# Antibody Fv variants against a parabasalid Sm protein

Target, an Sm protein from Parabasalia: MSEKPMPQDYIRLSMEKRVKVKVQEGQELEGVLHAYDEHYNIILGDVLESIMGLDKNGKFIPVRQNQIDMLFVRGDRIVSIATI

Starting Fv: VH: QVQLVQSGAEVKKPGASVKLSCKASGYTFTFNFIHWVRQAPGQSLEWLGWIILKSGVTQYSQKFQDRVTITRDTSARTSYMELSSLRSGDTAVYFCARPLGLSQLGGLAYWGKGTLVTVSS VL: DIQMTQSPDSLAVSLGERATINCKSSQSLFSLLQGQDGLAWYQQKPGQPPKVLIYWASTRESGVPDRFSASGSGTDFTLTISSLQAADVAVYYCHQGIYMRPTFGQGTKVEIK

Here is the predicted structure of the unmutated complex.
């Protein structure tokens, strides 16, 4: 099964809610969805950016985290969006 | 055709406030960033803030954050900018502007004609 | 905030000659998540609002003549008018950061020599 961006209805209903966004290259973003377009370009606010890696047991965990006030994310970088 | 229609010129005394409007019209959209930008006579462009029209989320210039308030009326597709504690240095043309869309966030494609605010004793 | 510095402040160029305007940012404008530099160029004629010429550092807006081009990345950007026409007499601005705290350069006045 491939991970895809949410259908337009899910994204519209996720406006102003916290979402988890998986992006290419193993990063995860958690923030409030403030805007989107038909290409799934998005604006997130109050963003927690997590750089993911593996622990000694092979579990996928955040290895570095950054707080970002506002972040534009290009739609072609997005693997999935899920409300929290 | 996207248009930004701005309110008319204002003359104010120092210490007063002014509230300007910017109505967006046109065929589209999936989001609306409205920026407010001013230009004093013979001077460069100076950003005041932006609002996402649909959500009401704002960000302000650090220089103006204590005096500027940007709001909207979603049903009227209108943004308002209020500047308080006016001084003569606030005499300027005040523009509203927006990008074409999220994929064009590198530039402001649509501009209103501007509203002249004159602050004089 | 990111400071934007243009050079020169004014420029006089003969008709048909090349005009070159530089813009330097105090910080890199490239974003990996955007894949592009967040830099725009505007033309402003007296009594008119600015008109966008270039966005994402090098993308020409629809309807802008081919004689306008732009290049650069990171902190150093250039707008070029390959063959100046009378209609190109204006003030030109660079601009960054449309979704954050945007800032403009101080402007470059272009005149006919």
């Amino acid at each position: 099964m491939s991970e895809k961006p949410m259908p337009q209805d899910y994204i519209r209903l996720s406006m102003e809610k916290r979402v988890k966004v998986k992006v290419q290259e193993g990063q995860e973003l958690e923030g409030v969805l403030h805007a989107y377009d038909e290409h799934y370009n998005i604006i997130l606010g109050d963003v927690l950016e997590s750089i993911m890696g593996l622990d000694k047991n092979g579990k996928f965990i955040p290895v570095r985290q950054n707080q970002i006030d506002m972040l534009f994310v290009r739609g072609d970088r997005i693997v999935s969006i899920a409300t929290i | 055709q996207v248009q930004l229609v701005q309110s008319g010129a204002e003359v104010k005394k120092p210490g007063a406030s002014v509230k300007l409007s910017c109505k967006a019209s046109g065929y589209t959209f999936t989001f609306n960033f409205i920026h407010w930008v001013r230009q004093a006579p013979g001077q460069s462009l100076e950003w005041l803030g932006w609002i996402i029209l649909k959500s009401g989320v704002t960000q302000y210039s650090q220089k103006f954050q204590d005096r500027v308030t940007i709001t909207r009326d979603t049903s009227a597709r209108t943004s308002y900018m209020e500047l308080s504690s006016l001084r003569s240095g606030d005499t300027a043309v005040y523009f509203c502007a927006r990008p074409l869309g999220l994929s064009q966030l590198g530039g402001l494609a649509y501009w209103g004609k501007g509203t002249l605010v004159t602050v004089s004793s | 905030d990111i400071q934007m510095t243009q050079s020169p402040d004014s420029l006089a160029v003969s008709l048909g000659e090349r005009a070159t305007i530089n813009c330097k940012s105090s910080q890199s404008l490239f974003s990996l998540l955007q894949g592009q530099d967040g830099l725009a160029w505007y033309q402003q004629k007296p009594g008119q609002p600015p008109k966008v010429l270039i966005y994402w550092a090098s993308t020409r807006e629809s309807g802008v003549p081919d004689r306008f081009s732009a290049s650069g990345s990171g902190t150093d950007f250039t707008l070029t008018i390959s063959s100046l026409q009378a209609a190109d007499v204006a003030v030109y601005y660079c601009h960054q950061g449309i979704y954050m705290r945007p800032t403009f350069g101080q402007g470059t006045k272009v005149e006919i020599k």

The site lay mainly on the target's strands. In the starting model, the heavy chain covered H34 to D37, N41 and I43, while both chains shared the stretch from M70 to F72. Binder residues are prefixed H: (heavy) or L: (light) and numbered sequentially along each chain; unprefixed residues belong to the target. All structures and binding outcomes came from computer prediction rather than experiment. Each variant was compared with the parent sequence, the best design up to that point.

## 1. H:L102->Q and L:Y99->L

Predicted binding was reduced by H:L102->Q in CDR-H3 with L:Y99->L in CDR-L3. The leucine had packed against A35, Y36, D37, N41 and I43, and the tyrosine against L71 and F72. Polar glutamine may have suited that patch poorly, but the variant could not be placed reliably and neither change was isolated.

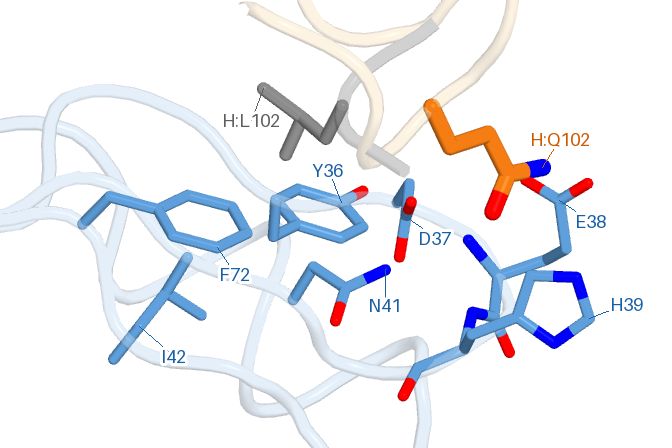
H:L102->Q near Y36, D37 and N41, overlaid on the parent's pose, with the old side chain gray, the new one orange and target residues blue. These views use one predicted model apiece and draw its polar contacts as dashes; the text counts only contacts that most of the models share.

## 2. H:S55->P and L:F30->L

Combining H:S55->P (CDR-H2) and L:F30->L (CDR-L1) was expected to hurt binding. The serine had only grazed E16 and H34, and the phenylalanine had no consistent target contact. Proline might have distorted its loop, though no dependable pose emerged to show this.

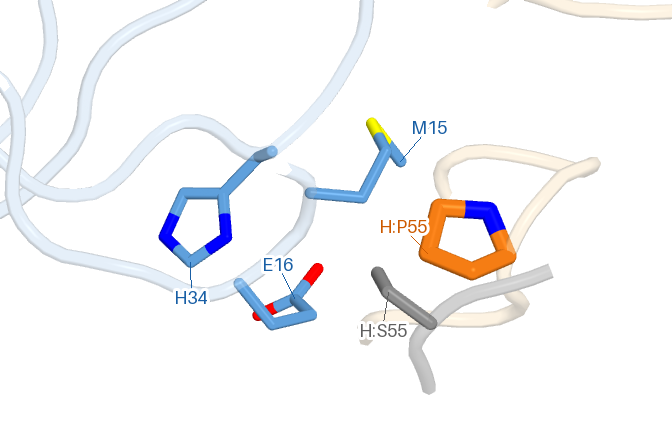
H:S55->P beside M15, E16 and H34.

## 3. H:I52->L and H:L102->G

The variant with H:I52->L (CDR-H2) and H:L102->G underperformed in silico, and its placement was uncertain. H:I52 had rested on H34. Leucine altered the branching there, while glycine removed the broadly packed side chain at H:102; either could have contributed.

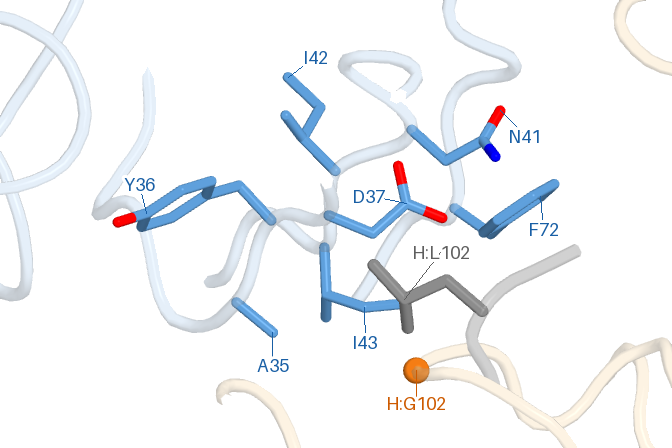
H:L102->G near A35, Y36, D37 and I43, overlaid on the parent's pose.

## 4. L:Y99->N

L:Y99->N improved predicted binding and was carried forward. Asparagine gave up the tyrosine's packing on L71 and F72 and made no lasting contact itself. However, H:F31 gained M15 and Y36, and H:L102 gained F72 as H:L105 lost it. Removing the bulky ring may have let the heavy chain settle more favorably.

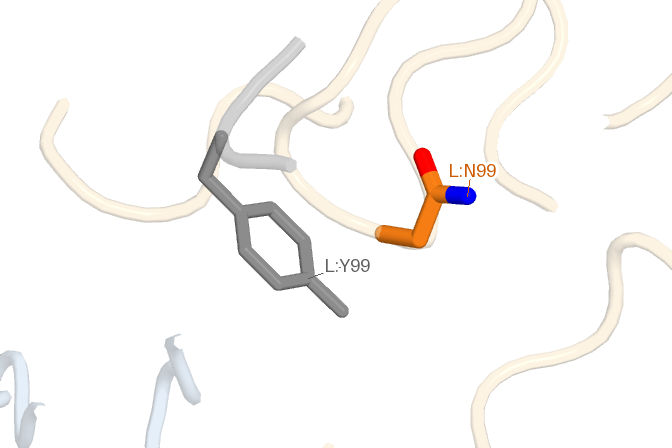
L:Y99->N, with the old binder overlaid on the new pose and no target residue near enough to draw.

## 5. L:L33->S

Predicted binding fell with L:L33->S in CDR-L1. Leucine had packed on L71 and made a backbone hydrogen bond to R77. Serine instead touched L71 and V73, hydrogen-bonded to the F72 backbone, and paired backbone to backbone with R74. These added contacts did not explain the decline.

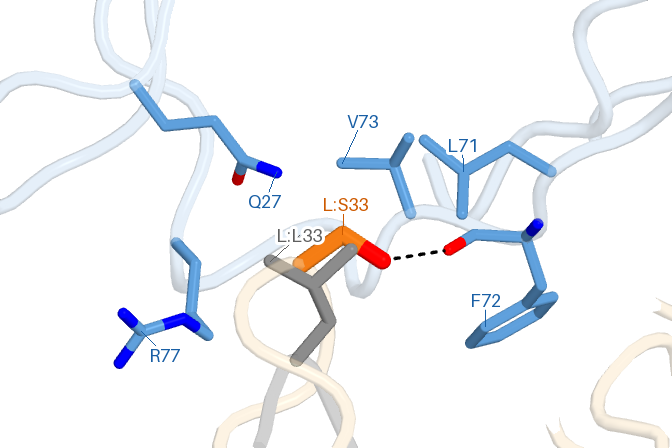
L:L33->S near L71, F72, V73 and R77.

## 6. H:S103->I

H:S103->I in CDR-H3 left predicted binding essentially unchanged and was not kept. Both residues packed on F72, but the neighboring H:L102 lost that contact in the variant. The larger side chain may merely have redistributed packing around the ring.

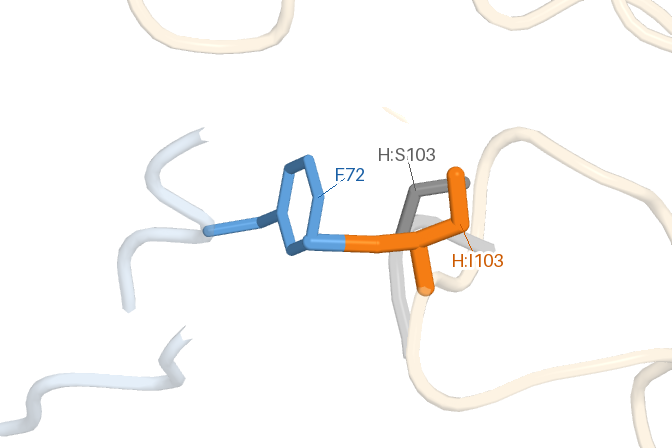
H:S103->I beside F72.

## 7. H:S55->N

With H:S55->N, the variant outperformed the parent sequence in silico and replaced it. Where serine had brushed E16 and H34, asparagine hydrogen-bonded to E16 and to the H34 backbone. Its longer amide side chain probably reached partners that serine could not.

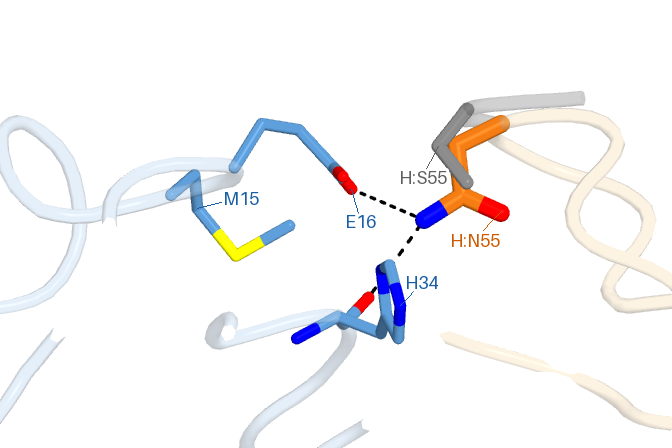
H:S55->N beside M15, E16 and H34.

## 8. H:F31->I, H:F33->L and L:L33->E

H:F31->I and H:F33->L in CDR-H1, together with L:L33->E, sharply reduced predicted binding. H:F31 had packed on M15, A35 and Y36, and H:F33 on I43; their smaller replacements scarcely reached the target. Glutamate lost leucine's V23 contact and bonded to Q27 and the R74 backbone, but lay near E49. Lost aromatic packing and charge repulsion were both plausible causes.

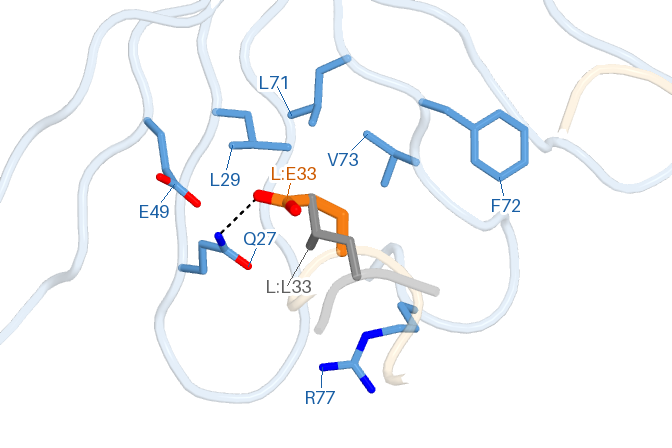
L:L33->E near Q27, E49, L71 and V73.

## 9. L:L33->S

On the updated parent sequence, L:L33->S was again expected to hurt. Serine gave up V23, kept L71, added V73, and formed hydrogen bonds with Q27 and the backbones of F72 and R74. Elsewhere, L:L32 gained Q27, but H:N55 lost its bond to E16. In this background, the local gains apparently failed to offset the losses.

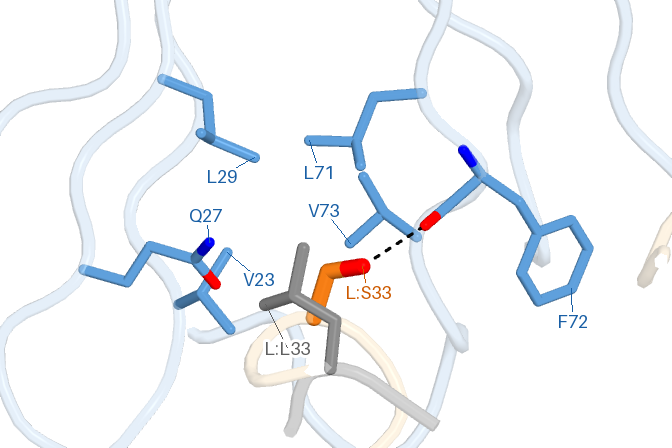
L:L33->S near V23, Q27, L71 and F72.

## 10. H:I52->V

Predicted binding dropped steeply with H:I52->V. Isoleucine had only lightly touched H34 and A35, and the shorter valine lost steady contact. So small a loss hardly explained the effect; isoleucine may also have supported the shape of CDR-H2.

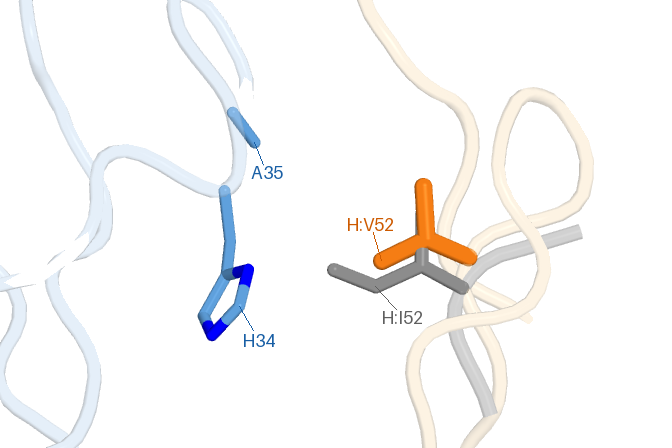
H:I52->V beside H34 and A35.

## 11. H:W50->R

The H:W50->R variant in CDR-H2 underperformed by a wide margin in silico. Tryptophan had packed against M70, which arginine just skimmed. A flexible, charged side chain was probably a poor substitute for a broad ring against methionine.

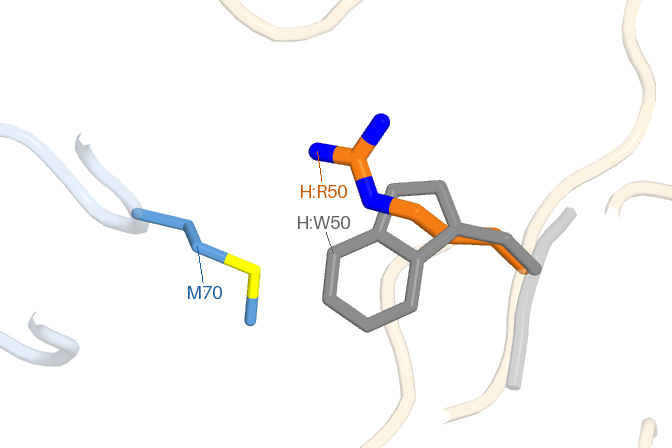
H:W50->R beside M70.

## 12. H:F29->Y, H:N55->G and H:L102->G

Together, H:F29->Y (CDR-H1), H:N55->G and H:L102->G greatly reduced predicted binding, leaving no trustworthy pose. H:F29 had made no regular target contact. The glycines removed both the amide that bonded to E16 and H34 and the leucine that spanned Y36, I43 and F72, likely a costly combination.

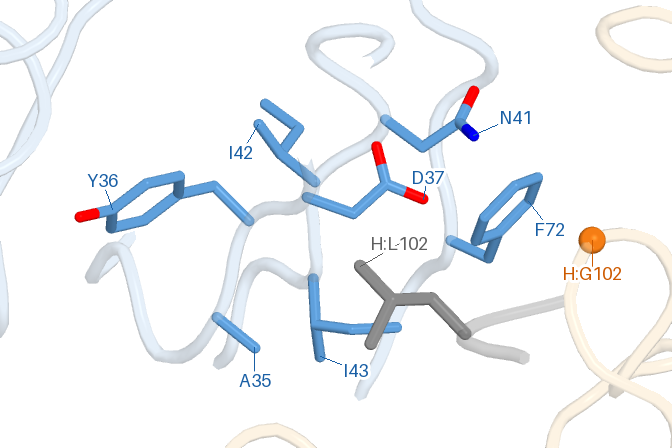
H:L102->G near Y36, I43 and F72, overlaid on the parent's pose.

## 13. L:L33->S and L:Q34->V

Pairing L:L33->S with L:Q34->V improved predicted binding, and both were retained. Serine again traded V23 for V73 and bonds to the F72 and R74 backbones. Valine kept glutamine's F72 contact and packed on R74 in place of a backbone hydrogen bond. H:L105 and L:W56 took over from H:L102 and H:S103 against F72. Since serine alone had underperformed, valine probably supplied or enabled the gain, though it was never tested separately.

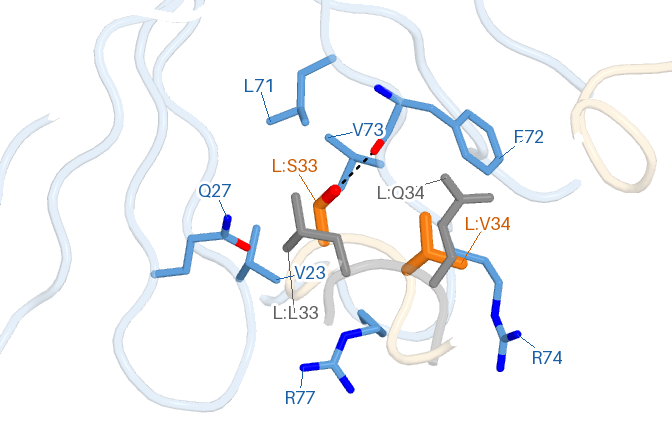
L:L33->S and L:Q34->V near L71, F72, V73 and R74.

## 14. L:S33->G

L:S33->G was expected to hurt binding severely. Glycine kept the backbone pairing with R74 but lost the packing on L71 and V73 and the bond to F72. L:W56 also left F72. Backbone pairing alone seemed insufficient, and glycine may have loosened the loop.

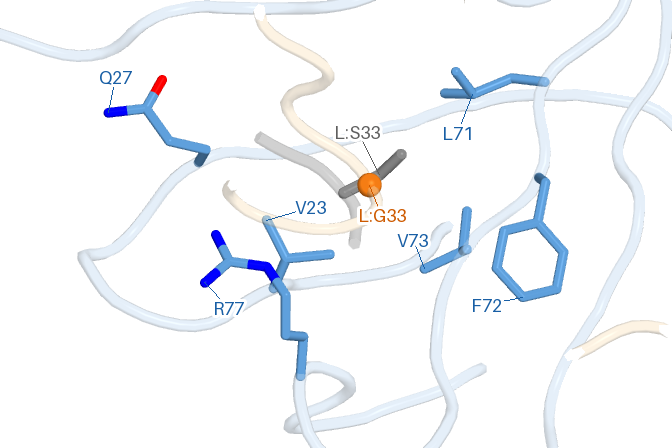
L:S33->G near L71, F72 and V73.

## 15. H:G101->S, H:L105->I and L:D37->N

Predicted binding rose with H:G101->S and H:L105->I in CDR-H3 plus L:D37->N in CDR-L1, and this variant became the parent sequence. Isoleucine packed on F72 as leucine had, while the other two positions had no persistent contact before or after. H:S103 gained a hydrogen bond to N41, and H:L102 lost A35. A subtle loop adjustment was plausible, but no single change could be credited.

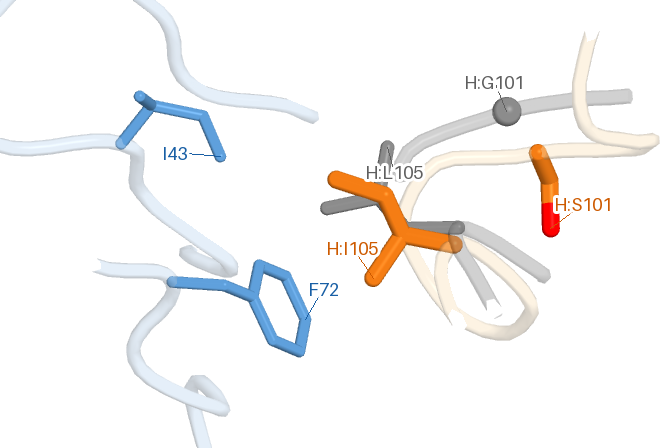
H:L105->I and H:G101->S, shown with I43 and F72.

## 16. H:S103->Y, L:L32->F and L:S33->D

The combination of H:S103->Y, L:L32->F and L:S33->D fell far below the parent sequence in silico. Tyrosine exchanged the N41 hydrogen bond for packing on R74, while phenylalanine preserved the backbone bond to R77. Aspartate kept V73 and R74 but lost Q27, L71 and F72, and sat near E49. Repulsion and lost hydrogen bonds probably outweighed new packing elsewhere.

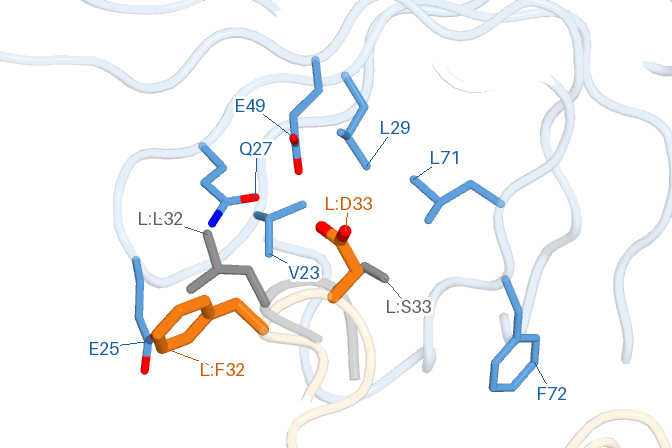
L:S33->D and L:L32->F near Q27, E49, L71 and F72.

## Final design and target preferences

Variant 15 was the best overall, with a confidently modelled interface and much better predicted binding than the start. It carried H:S55->N, H:G101->S, H:L105->I, L:L33->S, L:Q34->V, L:D37->N and L:Y99->N.

Final Fv: VH: QVQLVQSGAEVKKPGASVKLSCKASGYTFTFNFIHWVRQAPGQSLEWLGWIILKNGVTQYSQKFQDRVTITRDTSARTSYMELSSLRSGDTAVYFCARPLSLSQIGGLAYWGKGTLVTVSS VL: DIQMTQSPDSLAVSLGERATINCKSSQSLFSLSVGQNGLAWYQQKPGQPPKVLIYWASTRESGVPDRFSASGSGTDFTLTISSLQAADVAVYYCHQGINMRPTFGQGTKVEIK

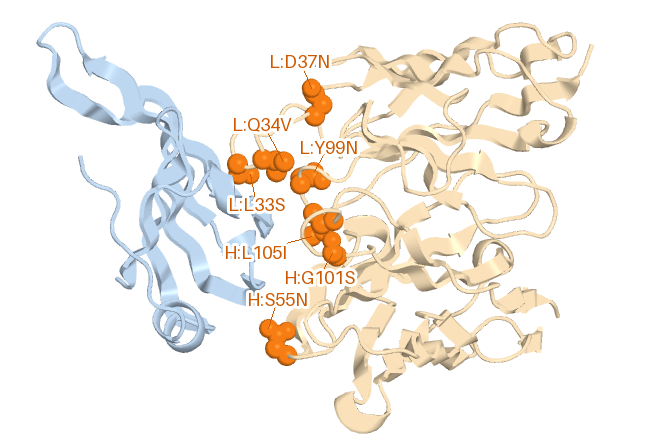
The final complex, with the target pale blue, the binder pale orange and side chains that differ from the start as orange spheres.

The predictions favored nonpolar cover over the target's strands: H:W50 and L:M100 on M70; H:I105, L:V34 and L:W56 around F72; H:F33 on I43; H:L102 on Y36 and D37; and H:V57 on H34. Neutral polar side chains supplied hydrogen bonds, from H:N55 to E16 and H34, H:S103 to N41, and L:S33 to the F72 backbone. The CDR-L1 backbone bonded to Q27, R74 and R77, and L:R101 formed a salt bridge with D69. Serine at L:33 was favored only alongside valine at L:34, and asparagine was preferred to tyrosine at L:99.

The clearest changes to avoid, by these predictions, were arginine at H:50, valine at H:52 and glycine at L:33. Acidic residues at L:33 near E49, replacement of H:L102, and loss of the rings at H:31 and H:33 also appeared unfavorable, although each was tested only alongside other changes.